# Tuning a minibinder against a phage tail fibre domain

The binder covers an exposed β-strand edge and the partly hydrophobic surface beside it, on a phage tail fibre protein N-terminal domain-containing protein from Nitrospinaceae.

Target sequence: MIVDSGLQHMADQMAEQNQAAMSHMAVGTGTNVPANTDTTLQTELSRVALTSVTRSDKKVTYVATFGPGVGTGALTEAGVFNAASAGDMLTRIGFAVKNKGANDTMTVTIEHTYQRVS

Starting binder, 67 residues: ESELQAALRANVEVETTVRLRITQDDDDDDDDDDDGGDELTQTTRGPVPDLNNPLALKAAAEALADS

The two are predicted to dock like this:
């Protein structure tokens, strides 16, 4: 049996020490299926600073707003990054195409809910 | 470390939900709701993401302790 309290403490120490929070969200037009080995979007279109990053217990929520003229296109993927360019990608998620027009404002929310298997 | 990562990957999964909400440029004609534009929501489940990231590691560790 895994000693849960010891593992949780180690993770807390590493997270606080590194301060390597996610800071940006990107959207793109790539259509290939996301894989856990991906380090970038397939076709990144635009990347903006996150409006907020919040954690409540086992849930982490990343919010970004793509204003007029930002991220205009046929969007099919989004990702969360720790830098304004390049950086490390936390996650990539694909979705059915969502067209963003140049005069539209788009809010993208990516929520990770961590849960124990079984 | 890799022992910690292995434990988390074996015992924790992540549900990822993306929501996209778009306010259309002609939404001023129709003010029937605050969601005033198209909204897409999609949810997937998968393994924990890159656990070298401190924030993801902390969230995954808390999920592990929640049993």

The binder's first strand runs antiparallel to target residues 105–117. Its second strand lies beside target F95 and K98, and its second helix crosses target Y114. All structures and outcomes here come from computational prediction of the interface, not from measurement.

Each trial makes replacements in the parent sequence, the best design so far, and is compared with it.

## Trial 1: E15D/R19Q

What does E15D/R19Q do to the binder's first strand?

Result: Predicted affinity is essentially unchanged, and the parent stays. Both positions keep their backbone hydrogen bonds, to target T113 and T109, and D15 adds one to target Q115. Pairing through the backbone probably explains the tolerance.

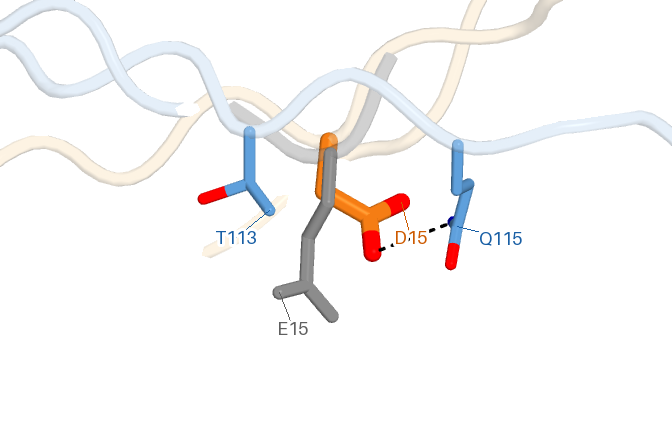
E15D near target T113 and Q115, with the old side chain gray, the new one orange and target residues blue. These views use one predicted model apiece and draw its polar contacts as dashes; a bond that most other predictions lack is treated as absent in the text.

## Trial 2: V18I/Q24L

Is there room on that strand for V18I/Q24L?

Result: The calculation strongly disfavors the pair and cannot place the binder reliably. In the parent, V18 nestles against target I93, F95 and I110, while Q24 only grazes target D104. Isoleucine may overfill the site, but neither replacement is tested alone.

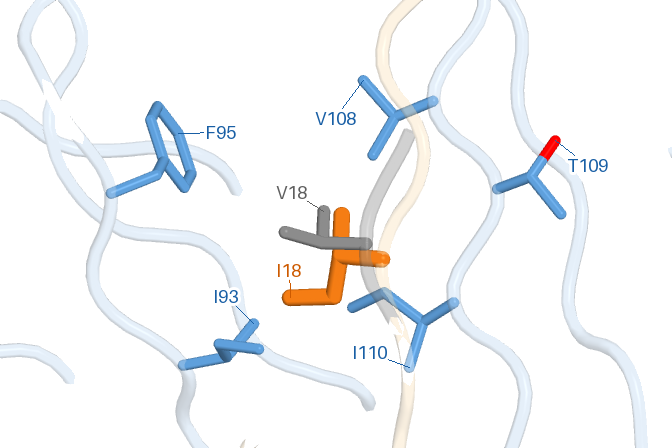
V18I, laid onto the parent's pose, among target I93, F95 and I110.

## Trial 3: E1S/I22T/Q42K

What follows from E1S/I22T/Q42K, at the N-terminus and on both strands?

Result: The set is predicted to strengthen binding and becomes the parent. T22 gives up isoleucine's contact with target K100 but offers a hydrogen bond to target K98. K42 keeps glutamine's bond to the target G94 backbone, and its long chain reaches target I93 as well as F95. S1 stays peripheral. Any of the three could contribute.

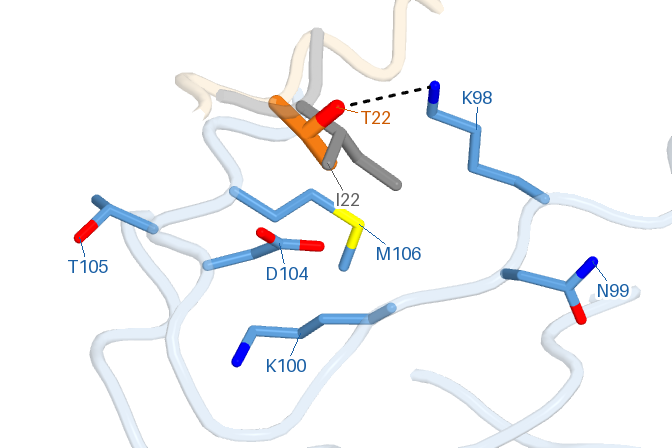
I22T near target K98, K100, D104 and M106.

## Trial 4: N53K/P54T

How does N53K/P54T fare at the entrance to the second helix?

Result: Predicted affinity falls sharply, with no trustworthy pose, so the parent stays. N53 lies against target M22 and hydrogen-bonds to target Y62, and P54 touches target A15. Asparagine followed by proline often starts a helix, so the loss may be partly structural.

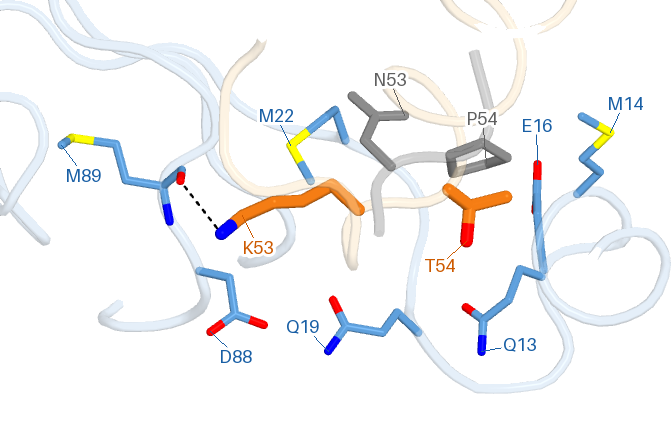
N53K/P54T with target M14, Q19, M22 and D88.

## Trial 5: T16H/A59D/D66E

What happens with T16H/A59D/D66E, spanning the first strand, second helix and tail?

Result: This is predicted to be highly deleterious, and the binder's placement is uncertain. In the parent, T16 sits against target I93 and hydrogen-bonds to target H112, A59 fits against target R55, K58 and Y114, and D66 forms a salt bridge with target K58. Crowding at 16 or a buried charge at 59 could be responsible.

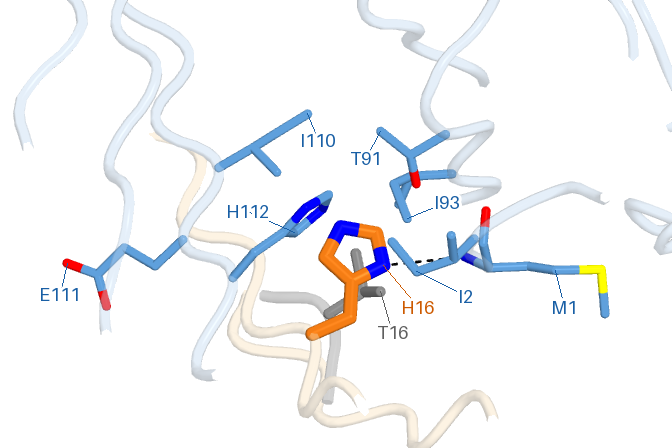
T16H beside target I93, I110 and H112.

## Trial 6: V14N/D38Q/L40G

How do the strands respond to V14N/D38Q/L40G?

Result: Predicted binding weakens greatly, and no reliable complex emerges. The set removes V14 from target H112 and Y114, the charge that pairs D38 with target K98, and the leucine covering target F95, A96 and K98. Asparagine and glycine also form strands poorly, so several causes are plausible.

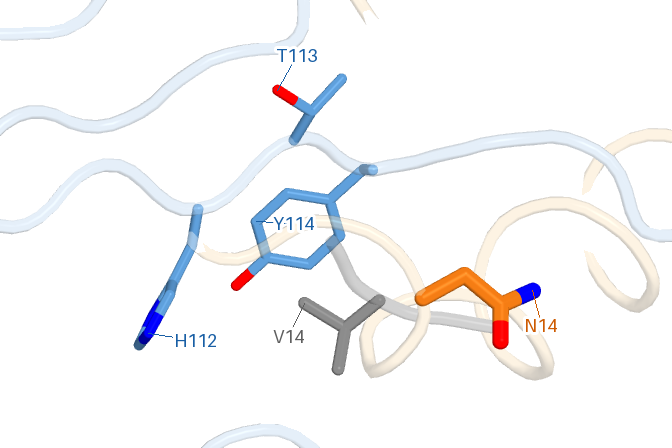
V14N next to target H112, T113 and Y114.

## Trial 7: T23V

Does T23V, which exchanges a hydroxyl for a methyl, matter?

Result: It is predicted to be neutral and is not kept. Both residues bond to target T105 through the backbone, and both are β-branched and suited to a strand. The hydroxyl appears dispensable.

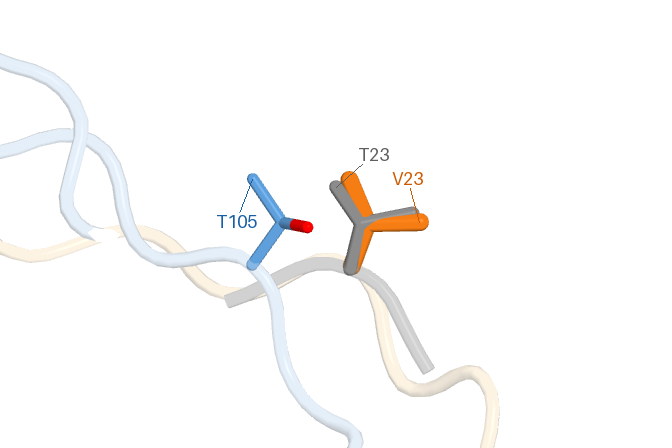
T23V opposite target T105.

## Trial 8: R21P/D38R

What about R21P/D38R, a proline in one strand and a charge reversal in the other?

Result: The pair is predicted to weaken binding and is dropped. Proline has no amide hydrogen, and backbone pairing with target T107 disappears, as does that between binder T23 and target T105. R38 loses aspartate's salt bridge and backbone bond to target K98. Together they seem to loosen this end of the sheet.

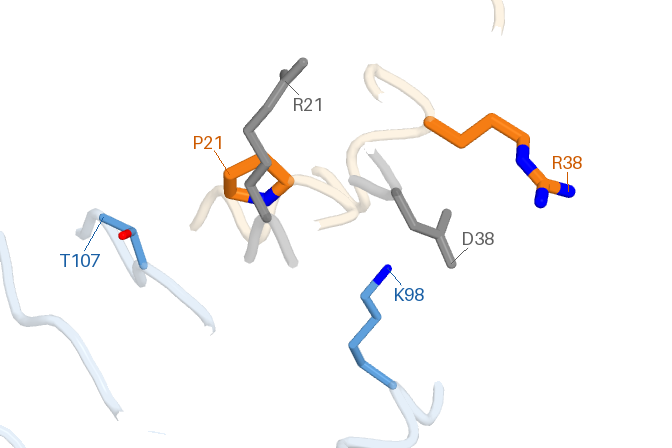
R21P/D38R with target K98 and T107.

## Trial 9: V14L/E62D

What comes of V14L/E62D, two chemically conservative replacements in strand and helix?

Result: Predicted affinity falls steeply, and the parent stays. L14 still touches target H112 and Y114, and D62 trades an awkward proximity to target D57 for a salt bridge with target R55. However, binder T16 loses its hydrogen bond to target H112, and T22 slips from target K98 and M106. Leucine may displace the strand, though that is not isolated.

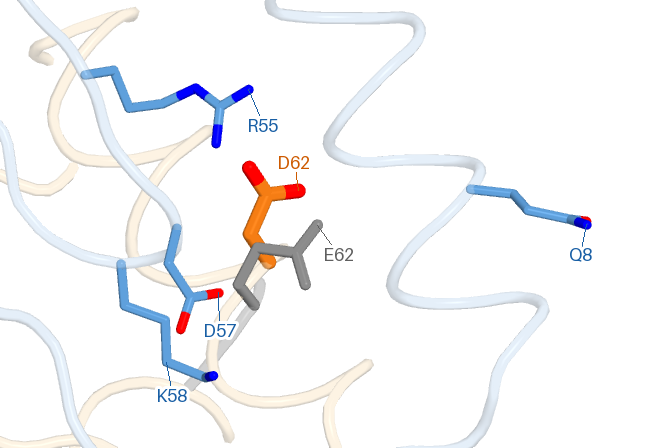
E62D among target R55, D57 and K58.

## Trial 10: E62Q

What if E62Q simply removes that helix position's charge?

Result: The calculation has no real preference, so E62 remains. Glutamine rests against target D57 and K58 without glutamate's like-charge pairing. That repulsion apparently costs little.

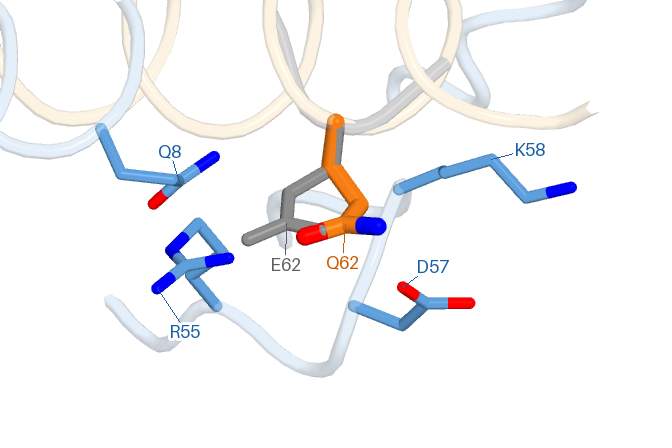
E62Q near target R55, D57 and K58.

## Trial 11: S1A/R19S/L51F

How does S1A/R19S/L51F, at the N-terminus, first strand and a loop, compare?

Result: It is disfavored by the calculation and set aside. S19 keeps the backbone pairing with target T109, A1 loses serine's faint contacts, and F51 merely brushes target M14. Binder K42 leaves target I93, but these small shifts do not clearly explain the decline.

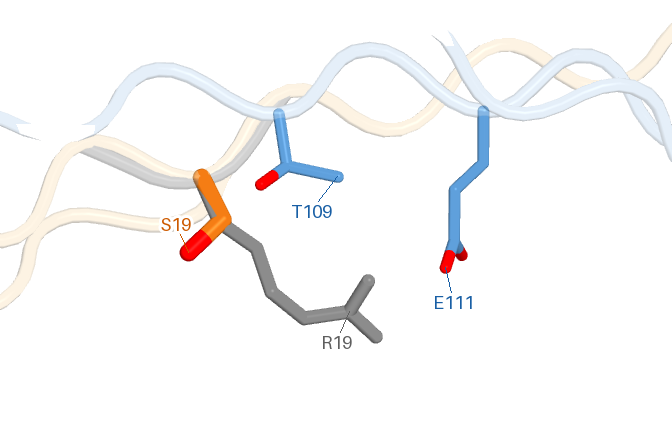
R19S beside target T109 and E111.

## Trial 12: A10I/T17Y

What does the added bulk of A10I/T17Y do in the first helix and strand?

Result: It is predicted to weaken binding severely, leaving the pose in doubt. In the parent, A10 has no consistent target contact and T17 pairs with target E111 through its backbone. Those contacts do not account for the loss.

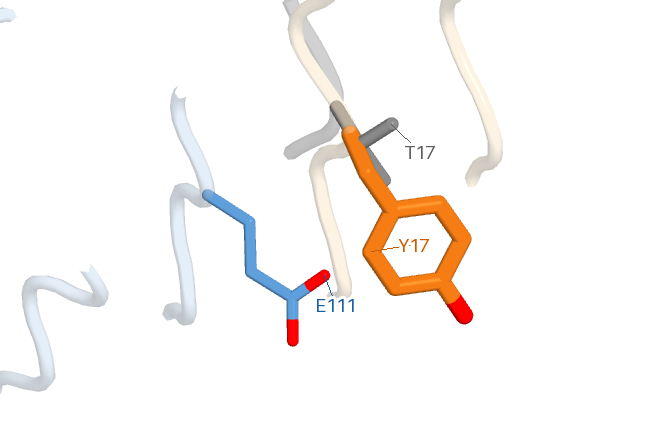
T17Y opposite target E111.

## Trial 13: R19Q/L40I/A63L

How does R19Q/L40I/A63L play out across both strands and the second helix?

Result: Predicted affinity falls, and the parent stays. Q19 keeps its backbone bond, as in trial 1. I40 retains target K98 but loses leucine's reach to target F95 and A96. L63 has the same neighbors as alanine, yet binder V48 and P49 leave target Y114. Lost hydrophobic coverage is a likely cause.

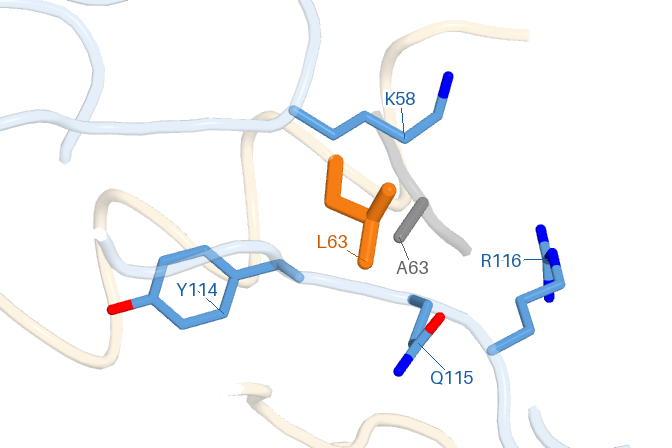
A63L among target K58, Y114, Q115 and R116.

## Trial 14: L20I

Does the first strand distinguish between isomers in L20I?

Result: The replacement is predicted to be deleterious and is dropped. I20 meets the same target residues as leucine: F95, K98, M106 and V108. But binder T22 loses its packing against target K98 and M106, and the D38 salt bridge breaks. Branching nearer the backbone probably disturbs the arrangement around target K98.

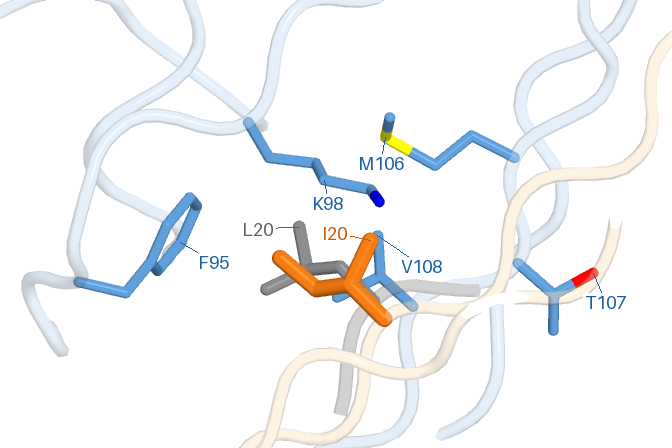
L20I against target F95, K98, M106 and V108.

## Trial 15: R19P

What does R19P do in the middle of the first strand?

Result: Predicted affinity drops drastically, and the binder has no dependable pose. Arginine, glutamine and serine all preserve backbone pairing with target T109 here. Proline cannot donate a backbone hydrogen bond and distorts strands, which likely breaks the shared sheet.

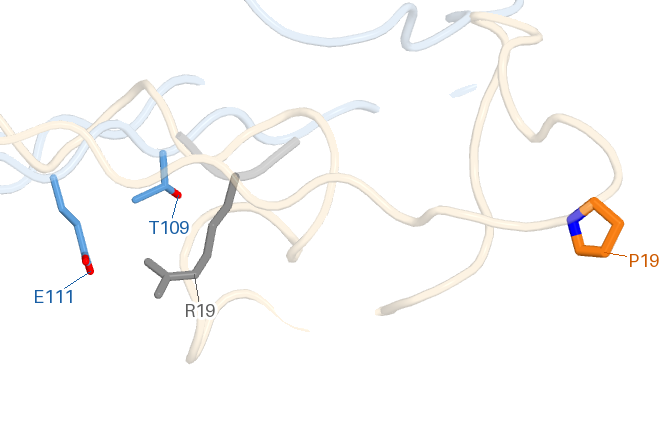
R19P, laid onto the parent's pose, near target T109 and E111.

## Trial 16: V12H/E13Y/A60I

What follows when V12H/E13Y/A60I enlarges side chains in the first strand and second helix?

Result: The calculation heavily disfavors the set and leaves its placement unresolved. In the parent, V12 and A60 both touch target Y114, while E13 pairs with target Q115 and lies against target V117. Crowding around the tyrosine is possible, but no single replacement can be blamed.

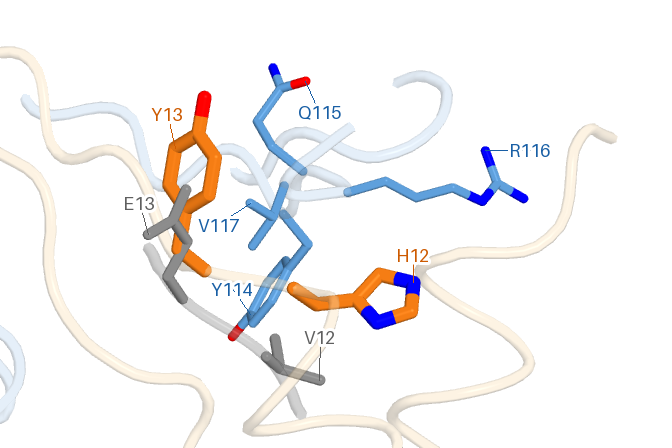
E13Y/V12H beside target Y114, Q115, R116 and V117.

## Trial 17: A56E

What happens when A56E puts an acid in the second helix?

Result: Predicted affinity rises, and this becomes the parent. Alanine hardly reaches target V60 and Y114. Glutamate extends among target V60, Y62, L90, H112 and Y114, hydrogen-bonding to both tyrosines and the histidine. It seems to fill a pocket whose polar groups satisfy its carboxylate, outweighing the loss of the D38 salt bridge and N53's bond to target Y62.

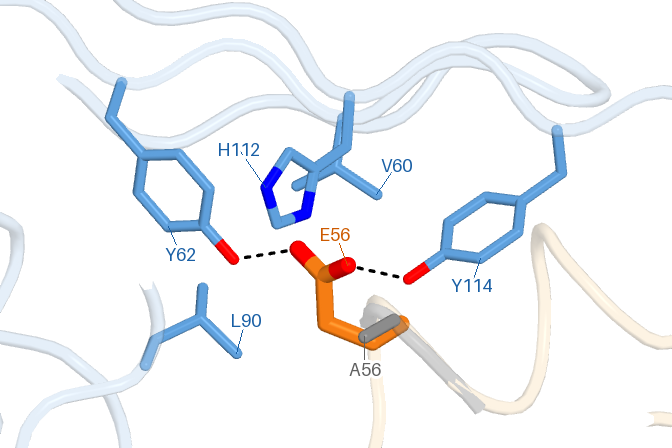
A56E among target V60, Y62, L90, H112 and Y114.

## Trial 18: N53D/A60I

What does N53D/A60I do on either side of that glutamate?

Result: The pair is predicted to be beneficial and is carried forward. N53 now only skims the target, whereas D53 hydrogen-bonds to the target M22 backbone and, unlike the lysine of trial 4, suits a helix start. I60 offers target Y114 more nonpolar surface than alanine. Credit cannot be divided, but A60I is evidently tolerated in this setting, so trial 16 does not rule it out.

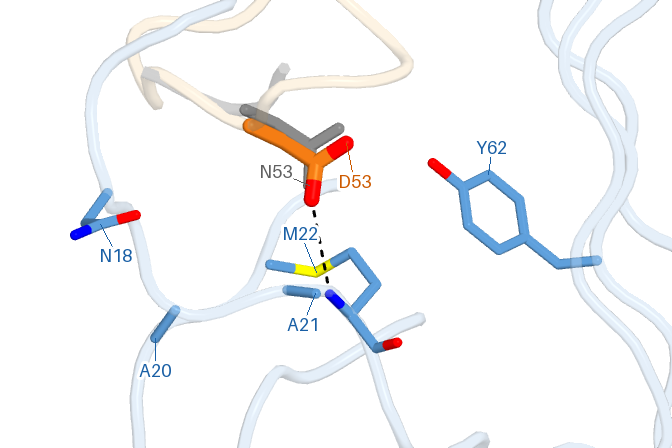
N53D near target A20, A21, M22 and Y62.

## Trial 19: D29E

Does D29E, in the acidic loop between the strands, register?

Result: Predicted affinity holds steady, and the parent stays. Neither residue makes a lasting contact with the target, and the charge is the same.

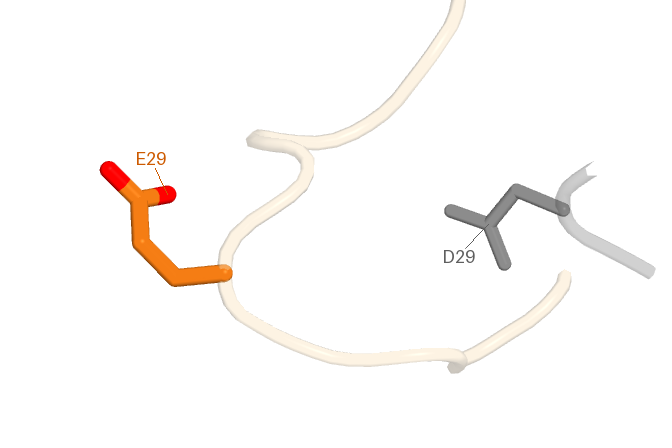
D29E, with the old binder laid onto the new pose and no target residue close enough to draw.

## The resulting design

The best design comes from trial 18 and carries E1S/I22T/Q42K/N53D/A56E/A60I. It is predicted to bind far more strongly than the start, with a confidently modelled interface.

Its sequence: SSELQAALRANVEVETTVRLRTTQDDDDDDDDDDDGGDELTKTTRGPVPDLNDPLELKAIAEALADS

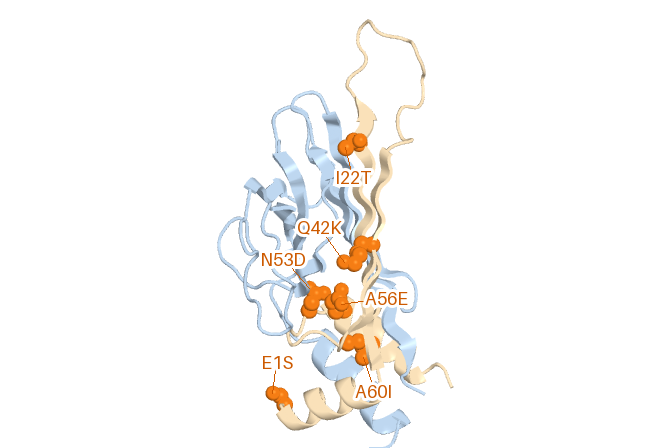
The whole final complex, with the target pale blue, the binder pale orange and side chains that differ from the start as orange spheres.

## What the target asks of a binder

The predictions favor an unbroken strand, binder residues 11–23, paired with the target's edge. Positions 15, 19 and 23 accept some side-chain variation, but proline in this strand is best avoided. Compact V12, V14, T16 and V18 cover the surface from target Y114 to I93, and every set that enlarges one fares badly, though always with other replacements present. Position 20 prefers leucine to isoleucine.

Around target F95 and K98, the favored design has threonine at binder position 22, an acid at 38, leucine at 40 and lysine at 42. Sets that give up D38 or L40 are disfavored.

On the second helix, the clearest preference is glutamate at 56, reaching target Y62, H112 and Y114. The calculations also favor D53 together with I60, while alanine remains the safer choice at 59 and 63. Removing the charge at 62 or lengthening the distant loop's acid at 29 brings no predicted gain.